Target, the ribosomal protein N-acetylase from Desulfocurvibacter africanus (possibly one domain of it): MAFPHEIETPRLRLVAGTPALAQAALQSPNRFAALLGAYPDPGWPTPIIGGALTYFADTLASHPERTGWLIWYVIRKSDPAGGRVIGSTGFNGMPDEDGSVRVGFSIVDTHRGHGYATEAVKAMMDWAFAHGAKRCYSQTFSENVSAIRVLEKCGMTFAGELEEGMVIYEKVKA

Starting binder, a 65-residue minibinder: MEELQEKFAELFEELRELAERATTPSSKKLADRIFGLLGNEDEETSLERFQRYVRKLKKRVEEER

Backbone model:
């Protein structure tokens, strides 16, 4: 089956979570892999994303029009059997009234340090700008140096401190 | 890994409930900002920090009542 939103990058395939995919992710790795055409890494979902799977499934079931504006699965194409899900990326909803959208990422820890997060987030921001967003932003703890480096490598710039120890980075559509 | 995932799931559900109860710009902004941390954090080292912000939100929501 064709996916409504799918992005190719040099090493990755990014697939938007749909109601069916998000529900399958709750059921089992085999069910999810059957629908997605790629197998999850043993470390996927990462714990914080795993804690949010019910939220994504419920939200997409109730609001299927938000497909593309929530979770996306990060697939490394070089792996056998259609690739390996090595992480997640995506947004926290459709662009707001100012055209702003929040972007995030989570790569399985054993696959970090290879530029996958940077590659994925760059593609996600390009997709968002092509689909109506005017600004992408991302938040992290000020101590999360590795996340900040990813955001900087994606061309995002420091945009302030929202709460004590919580920083925001942003990129505006060119 | 399974235990940490369950802790994040519980925390996320508490965050959702608090966000629904938030009535002031201060509590609504904090809830939105905490949601914004989803997906960018190192899982083990971030749980305690996440918990701290959710407790801060809970206090703000309770003080509104």

Enzymes of this family move an acetyl group from acetyl-CoA onto a protein's amino terminus. The site has a helical stretch from P47 to D58, strand residues around S88–G90, R102–S106 and Y137–F141, and an edge formed by L162–E164 and M166. Greasy side chains such as I48, F105, F141 and M166 sit beside charged ones: D58, R102, E143, E163 and E164. The binder has three helices, and residues 39–42 form the loop between the second and third.

All structures and binding results here come from computation; none has been measured in a laboratory. Each round tests a few mutations together on the baseline, the best design so far. They are carried forward only if the new design ranks better.

## Round 1: F8L/R33I/G39F

What happens when F8 on helix 1 becomes leucine, R33 on helix 2 becomes isoleucine, and G39 in the loop becomes phenylalanine?

Predicted binding is about unchanged, so the baseline stays. L8 still touches the target's P47 and I48. I33 loses R33's salt bridge with E163 but keeps its backbone bond to Q139. F39 gives up the glycine's backbone bonds with F105 and S106, and packs against I49, S88, T89, G90, G104 and F105. Perhaps the new packing and the lost charge pair offset each other.

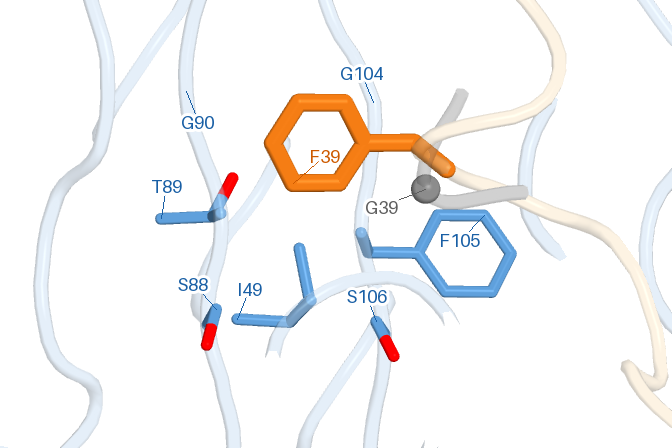
Close-up of G39F, with the old side chain gray, the new one orange, and the target's I49, S88, T89, G90, G104, F105 and S106 blue. Each close-up shows one of several predicted models, with close polar atoms joined by dashes; the text follows the consensus of the predictions, so the two can differ.

## Round 2: L4R/F35Y/L37T

How does the baseline respond to arginine at L4 on helix 1, with tyrosine at F35 and threonine at L37 on helix 2?

This design ranks worse, and the baseline stays. R4 still rests on the target's P47, and Y35 gains contact with Y55. L37 had packed on Q139, T140, F141 and M166, whereas T37 makes only faint contacts there. A likely factor is that threonine is smaller and more polar than leucine, a poor match for F141 and M166. R33 also loses its salt bridge with E163.

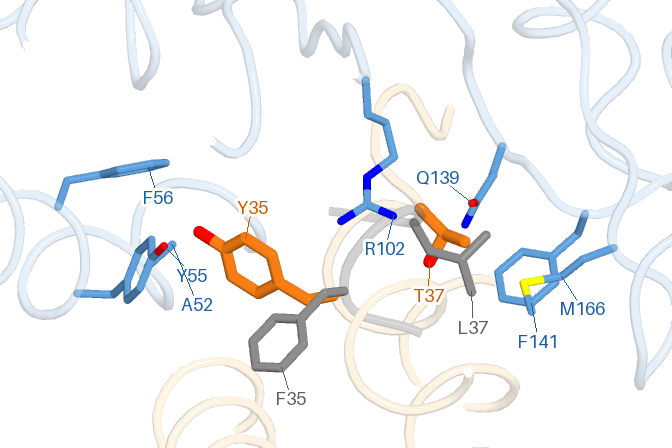
Close-up of F35Y and L37T beside the target's A52, Y55, F56, R102, Q139, F141 and M166.

## Round 3: Q5T/E43S/R49I

Can the binder take threonine at Q5 on helix 1, plus serine at E43 and isoleucine at R49 on helix 3?

The combination is computed to be unfavorable, so the baseline is kept. T5 still packs on the target's G50. S43 holds nothing steadily, where E43 had touched P47 and formed a salt bridge with R112. I49 keeps contact with F141 but loses R49's salt bridge with E143. Both neutral replacements give up charge pairs, which may explain the drop.

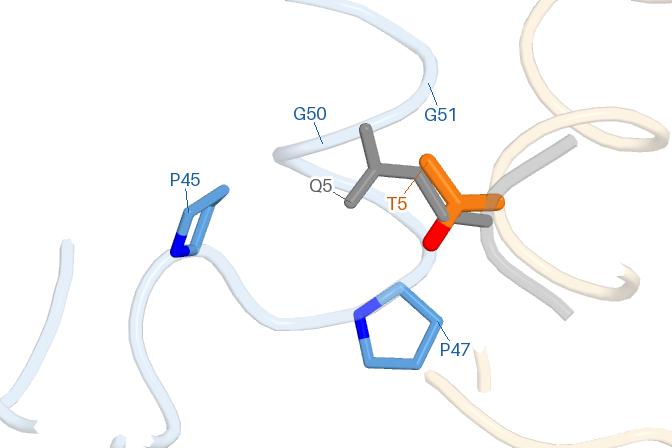
Close-up of Q5T with the target's P45, P47, G50 and G51.

## Round 4: A9P/N40A/Y53S

What if A9 on helix 1 becomes proline, N40 in the loop becomes alanine, and Y53 on helix 3 becomes serine?

The modelled interface deteriorates severely, to the point that the binder has no reliable placement and the new contacts can't be read. The baseline stays. In it, N40's backbone bonds to the target's F105 and N144, while its side chain bonds to S138 and to the backbones of F105 and Q139. Y53 packs on F141 and M166. Proline tends to disrupt helices, so A9P may contribute, but the round can't separate the three.

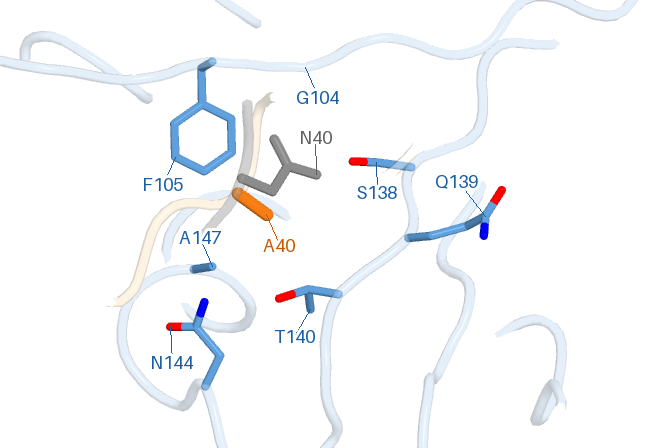
Close-up of N40A with the target's G104, F105, S138, Q139, T140, N144 and A147.

## Round 5: Q5T/A9K/G39F

Q5T and G39F return, this time with lysine at A9 on helix 1. How does this trio do?

It is much more likely to bind, by the model, and becomes the new baseline. T5 keeps the target's G50, and K9 keeps G51. F39 again covers I49, S88, T89, G90, G104 and F105, and F35 now reaches Y55. Phenylalanine offers a large greasy surface where glycine had no side chain, a plausible source of gain. Still, G39F brought no net gain in round 1's company, so the credit stays shared.

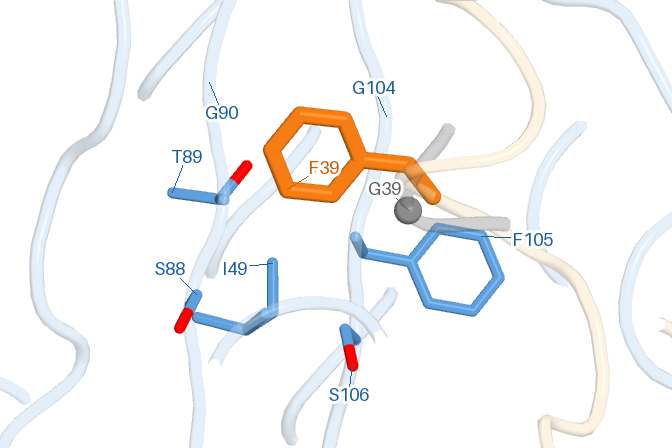
Close-up of G39F, as made in this round, with the target's I49, S88, T89, G90, G104, F105 and S106.

## Round 6: R16A/E43Q/Y53F

What follows from trimming R16 on helix 1 to alanine while E43 and Y53 on helix 3 become glutamine and phenylalanine?

Predicted binding is weaker, and the baseline stays. A16 loses R16's packing on the target's Y55 and D58 and its salt bridge with D58. E43 had bonded to T46, packed on P47 and I48, and paired with R112; Q43 only grazes I48 and N144. F53 keeps F141 and E164 and adds M166. Glutamine is neutral, so the lost charge at 43 is one possible cause.

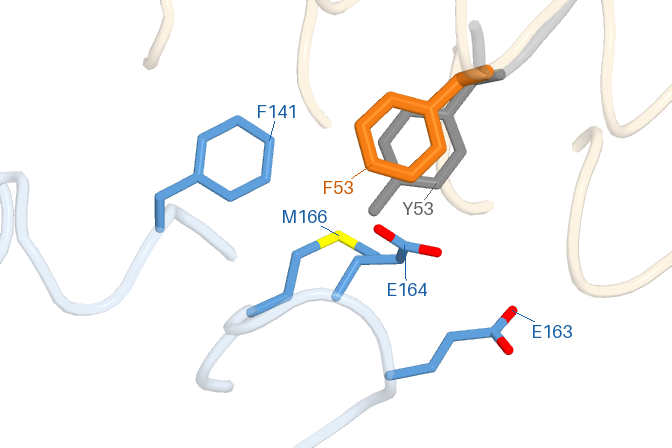
Close-up of Y53F with the target's F141, E163, E164 and M166.

## Round 7: L38H/R49M/Y53R

Does the interface hold with histidine at L38 on helix 2, and methionine at R49 and arginine at Y53 on helix 3?

It ranks far worse, so the baseline remains. The whole binder shifts on the target, which blurs any contact-by-contact comparison. H38 loses L38's packing on F56. M49 touches F141 and M166 but has no salt bridge with E143. R53 bonds to Q139 yet lies close to the target's R102; two positive charges repel, which probably doesn't help.

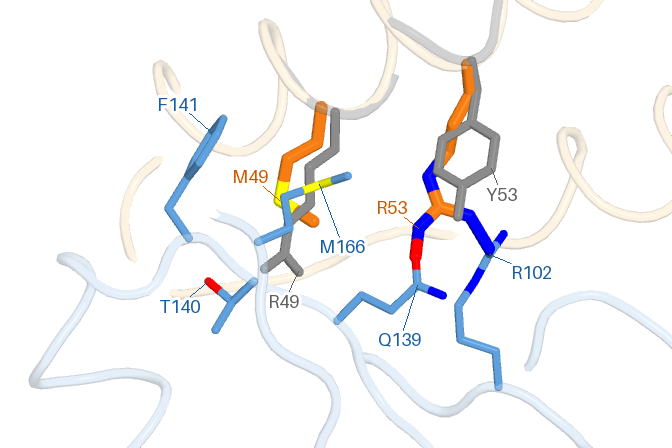
Close-up of R49M and Y53R, the old binder laid onto the new pose, with the target's R102, Q139, T140, F141 and M166.

## Round 8: F12I/R33I/D42P

R33I comes back, now alongside isoleucine at F12 on helix 1 and proline at D42 in the loop. Where does that leave the design?

It ranks better, and all three mutations enter the baseline. I12 keeps the target's G51 and A52, trading I48 for Y55. In this baseline R33 had already lost its salt bridge with E163; I33 keeps the backbone bond to Q139 and the packing on L162, and adds M166. P42 barely meets N144. Isoleucine's greasy side chain plausibly suits L162 and M166 better than a charged one.

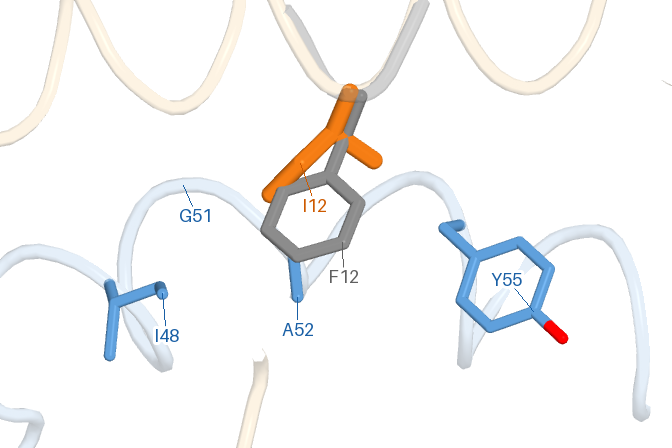
Close-up of F12I with the target's I48, G51, A52 and Y55.

## Round 9: T5V/R16Q/F35V

How do valine at T5 and glutamine at R16, both on helix 1, combine with valine at F35 on helix 2?

The model finds this version less likely to bind, and the baseline is unchanged. V5 keeps the target's G50 and adds P47. Q16 still touches Y55 but loses D58, salt bridge included. F35 had packed on Y55, while V35 only brushes R102. Valine is smaller and has no aromatic ring, so the lost contact with Y55 may matter.

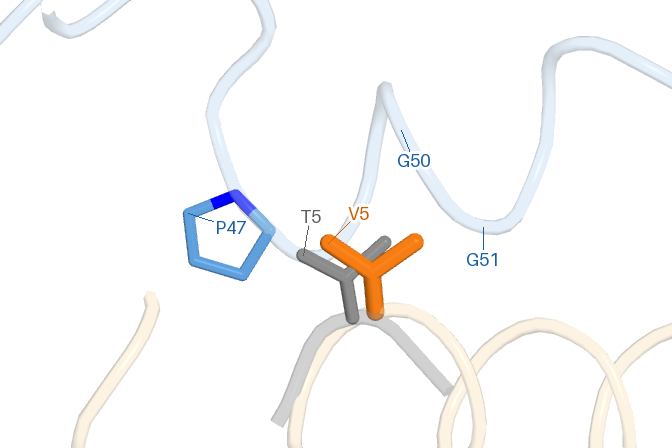
Close-up of T5V with the target's P47, G50 and G51.

## Round 10: F8L/S46A/R52H

F8L gets another test, with alanine at S46 and histidine at R52, both on helix 3. What is the effect?

The modelled interface improves, and the trio joins the baseline. L8 makes the same contacts as F8, with the target's P47 and I48. A46 packs on I48, where S46 had no steady partner. H52 swaps R52's salt bridge with E164 for a hydrogen bond and packing on the same residue. Alanine is less polar than serine, which may suit I48, though the round doesn't isolate it.

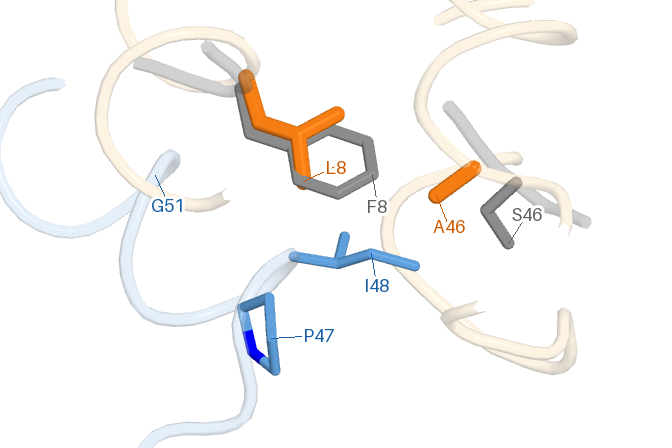
Close-up of F8L and S46A with the target's P47, I48 and G51.

## Round 11: R16A/L37R/P42L

What do alanine at R16 on helix 1, arginine at L37 on helix 2 and leucine at P42 in the loop do together?

Predicted binding is far weaker, and the baseline stays. A16 keeps the target's Y55 but loses D58. L42 gains packing on N144. R37 leaves F141 and lies on M166, and elsewhere D32 loses its salt bridge with R102. A charged side chain is a doubtful fit beside F141 and M166, in line with the poorer ranking of L37T's round.

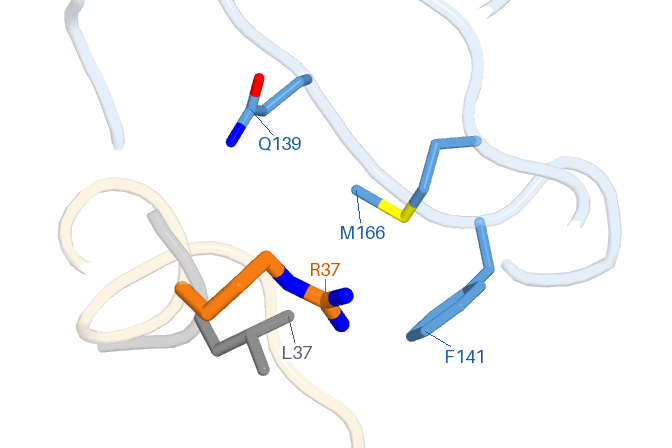
Close-up of L37R with the target's Q139, F141 and M166.

## Round 12: R16A/E41T/Y53F

R16A and Y53F meet again, this time with threonine at E41 in the loop. Is the balance any different?

The design ranks level with the baseline, which therefore stays. A16 gives up the target's D58. T41 moves to I48, losing E41's bonds to T140, N144 and the backbone of F141. F53 keeps F141, E164 and M166 without Y53's hydrogen bond to E164. So many lost contacts with no net change is something the contacts don't explain. Round 6 held two of these mutations plus E43Q and ranked worse, which casts some suspicion on E43Q, though the baselines differ.

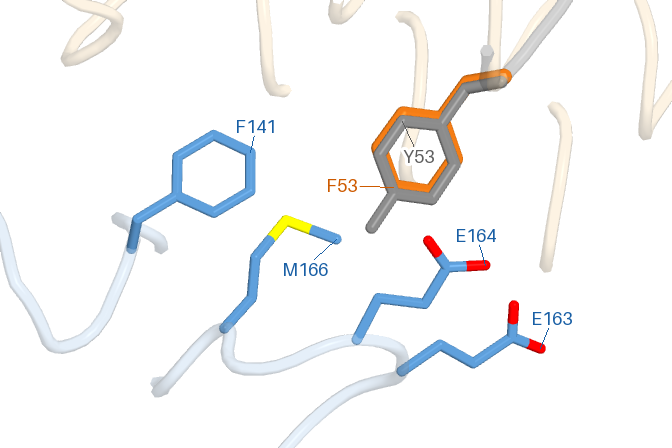
Close-up of Y53F, as made in this round, with the target's F141, E163, E164 and M166.

## Round 13: R16L/F39Y/R49F

Consider leucine at R16 on helix 1, tyrosine at F39 in the loop and phenylalanine at R49 on helix 3. What does the model make of them?

They are computed to be strongly unfavorable, and the baseline holds. L16 keeps the target's Y55 and loses D58. Y39 still packs on T89, G104 and F105 but loses I49, S88 and G90. F49 stays on F141 without the salt bridge to E143. As with isoleucine and methionine before it, phenylalanine has no charge to offer E143, which may be part of the cost.

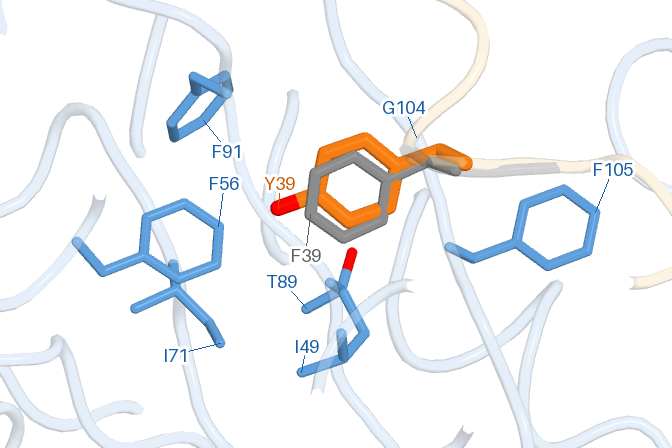
Close-up of F39Y with the target's I49, F56, I71, T89, F91, G104 and F105.

## Round 14: I12T/I33Q/N40W

Would threonine at I12 on helix 1, glutamine at I33 on helix 2 and tryptophan at N40 in the loop serve the site?

The result ranks far worse, leaving the baseline in place. T12 bonds to the backbone of the target's G51. Q33 loses L162 and M166. W40 packs broadly, from G104 and F105 to A147 and L151, but of N40's hydrogen bonds only the one to Q139's backbone survives. Added bulk probably can't replace that polar network.

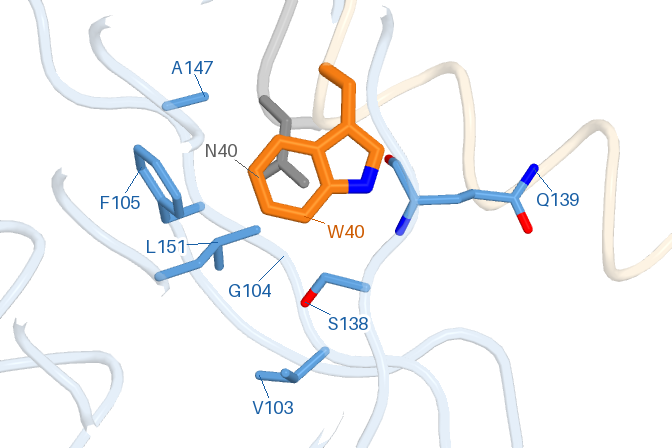
Close-up of N40W with the target's V103, G104, F105, S138, Q139, A147 and L151.

## Round 15: K9Y/L37R/E43L

L37R reappears with tyrosine at K9 on helix 1 and leucine at E43 on helix 3. What becomes of the complex?

By the model it is far less likely to bind, and no trustworthy arrangement emerges, so only the old contacts can be described. The baseline stays. There, K9 packs on the target's G51, L37 on F141, and E43 on P47 and I48, with bonds to T46 and I48's backbone. Arginine's charge beside F141 is again a reasonable suspect, but not an isolated one.

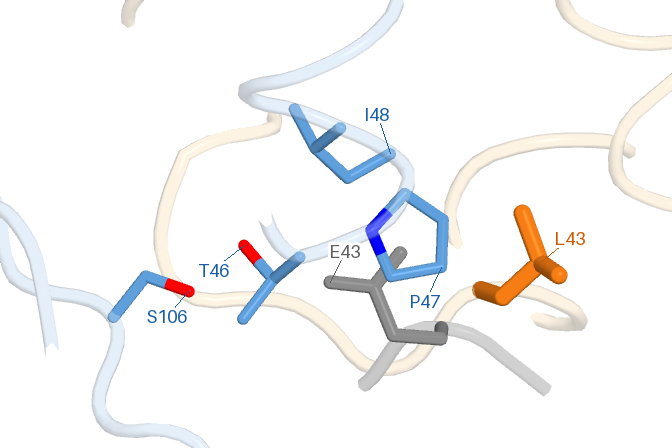
Close-up of E43L with the target's T46, P47, I48 and S106.

## Round 16: E13V/K29G/Y53V

What is the consequence of valine at E13 on helix 1, glycine at K29 on helix 2 and valine at Y53 on helix 3?

The modelled interface deteriorates greatly, and the baseline stays. E13 and K29 had only faint contacts with the target, and their replacements have no steady ones. Y53 had packed on F141, E164 and M166 and bonded to E164; V53 barely meets E164. Valine lacks the aromatic ring that phenylalanine retained in round 12, a plausible reason for the loss.

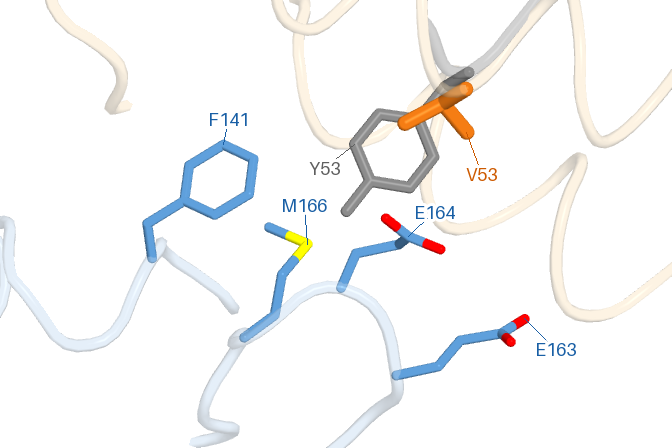
Close-up of Y53V with the target's F141, E163, E164 and M166.

## Round 17: T5L/I33S/E43M

How does the design fare with leucine at T5 on helix 1, serine at I33 on helix 2 and methionine at E43 on helix 3?

Predicted binding is much weaker, so the baseline is retained. L5 trades the target's G50 for P47. S33 bonds to Q139 through its side chain and still touches M166, but loses L162. M43 finds no steady partner. Serine is small and polar, probably a weak substitute for isoleucine at this greasy spot.

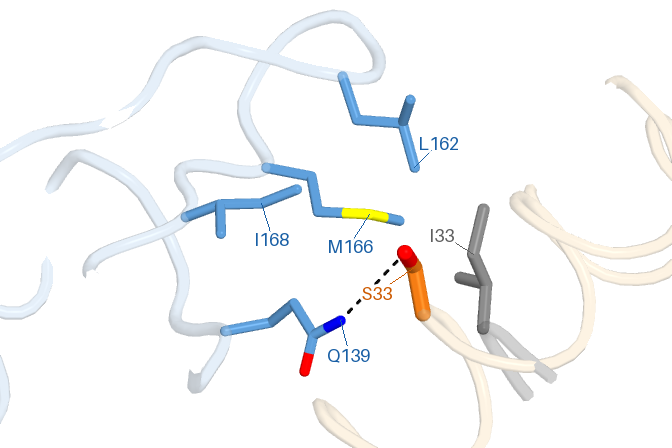
Close-up of I33S with the target's Q139, L162, M166 and I168.

## Round 18: I33S/E43W/R60K

I33S is tried again, now with tryptophan at E43 and lysine at R60, both on helix 3. What is the verdict?

This one also ranks far worse, and the baseline stands. S33 keeps only its backbone bond to the target's Q139. W43 packs on T46, P47 and I48 and bonds to D109, but loses E43's bonds to T46 and I48's backbone. K60 lacks R60's salt bridge with E163. Since W43 keeps the packing, glutamate's charge and polarity may be what is missed.

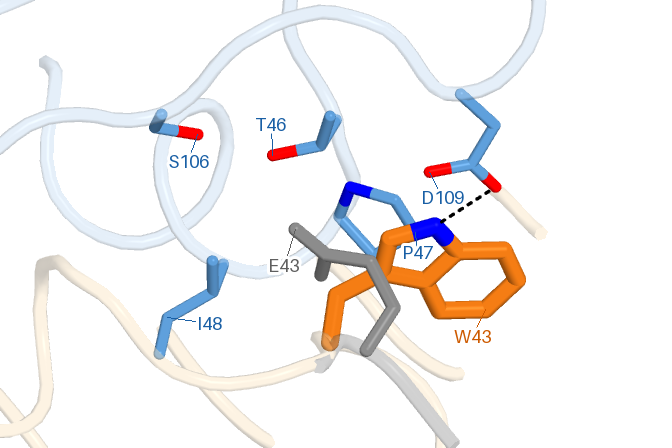
Close-up of E43W with the target's T46, P47, I48, S106 and D109.

## The best design and what the site favors

The best design is the baseline set in round 10, predicted to bind far better than the start: MEELTEKLKELIEELRELAERATTPSSKKLADIIFGLLFNEPEETALERFQHYVRKLKKRVEEER

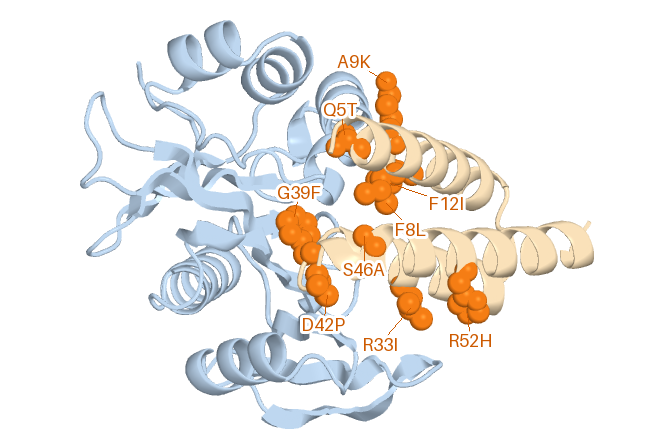
The whole final complex, target pale blue and binder pale orange, with the side chains that differ from the start as orange spheres.

The predictions favor a greasy strip on helix 2. Leucine at 37 faces the target's F141, and both threonine and arginine there fall in losing rounds. Isoleucine at 33 suits L162 and M166, while glutamine and serine do poorly. Phenylalanine at 39 spreads over I49 to G90 and F105, and tyrosine looks like a weaker choice.

Polar anchors matter as well. N40 is best left alone, since neither small alanine nor bulky tryptophan appears in a successful round. E43 seems worth keeping: all five replacements, polar or greasy, sit in losing rounds. R49 pairs with E143, and its three neutral replacements fare no better. Position 53 appears to want an aromatic ring on F141 and M166; phenylalanine is tolerated once, while serine, arginine and valine accompany large losses.

Helix 1 is more forgiving. Threonine at 5, leucine at 8, lysine at 9 and isoleucine at 12 all belong to the best design, and R16 can become alanine without a net loss in one setting. Proline at 9 is best avoided.

Because mutations were always tested in groups, these are leanings rather than proofs. In short, the predictions favor greasy side chains against F105, F141, L162 and M166, well-placed polar or charged ones beside T46, S138 and E143, and no stray charge in the greasy strip.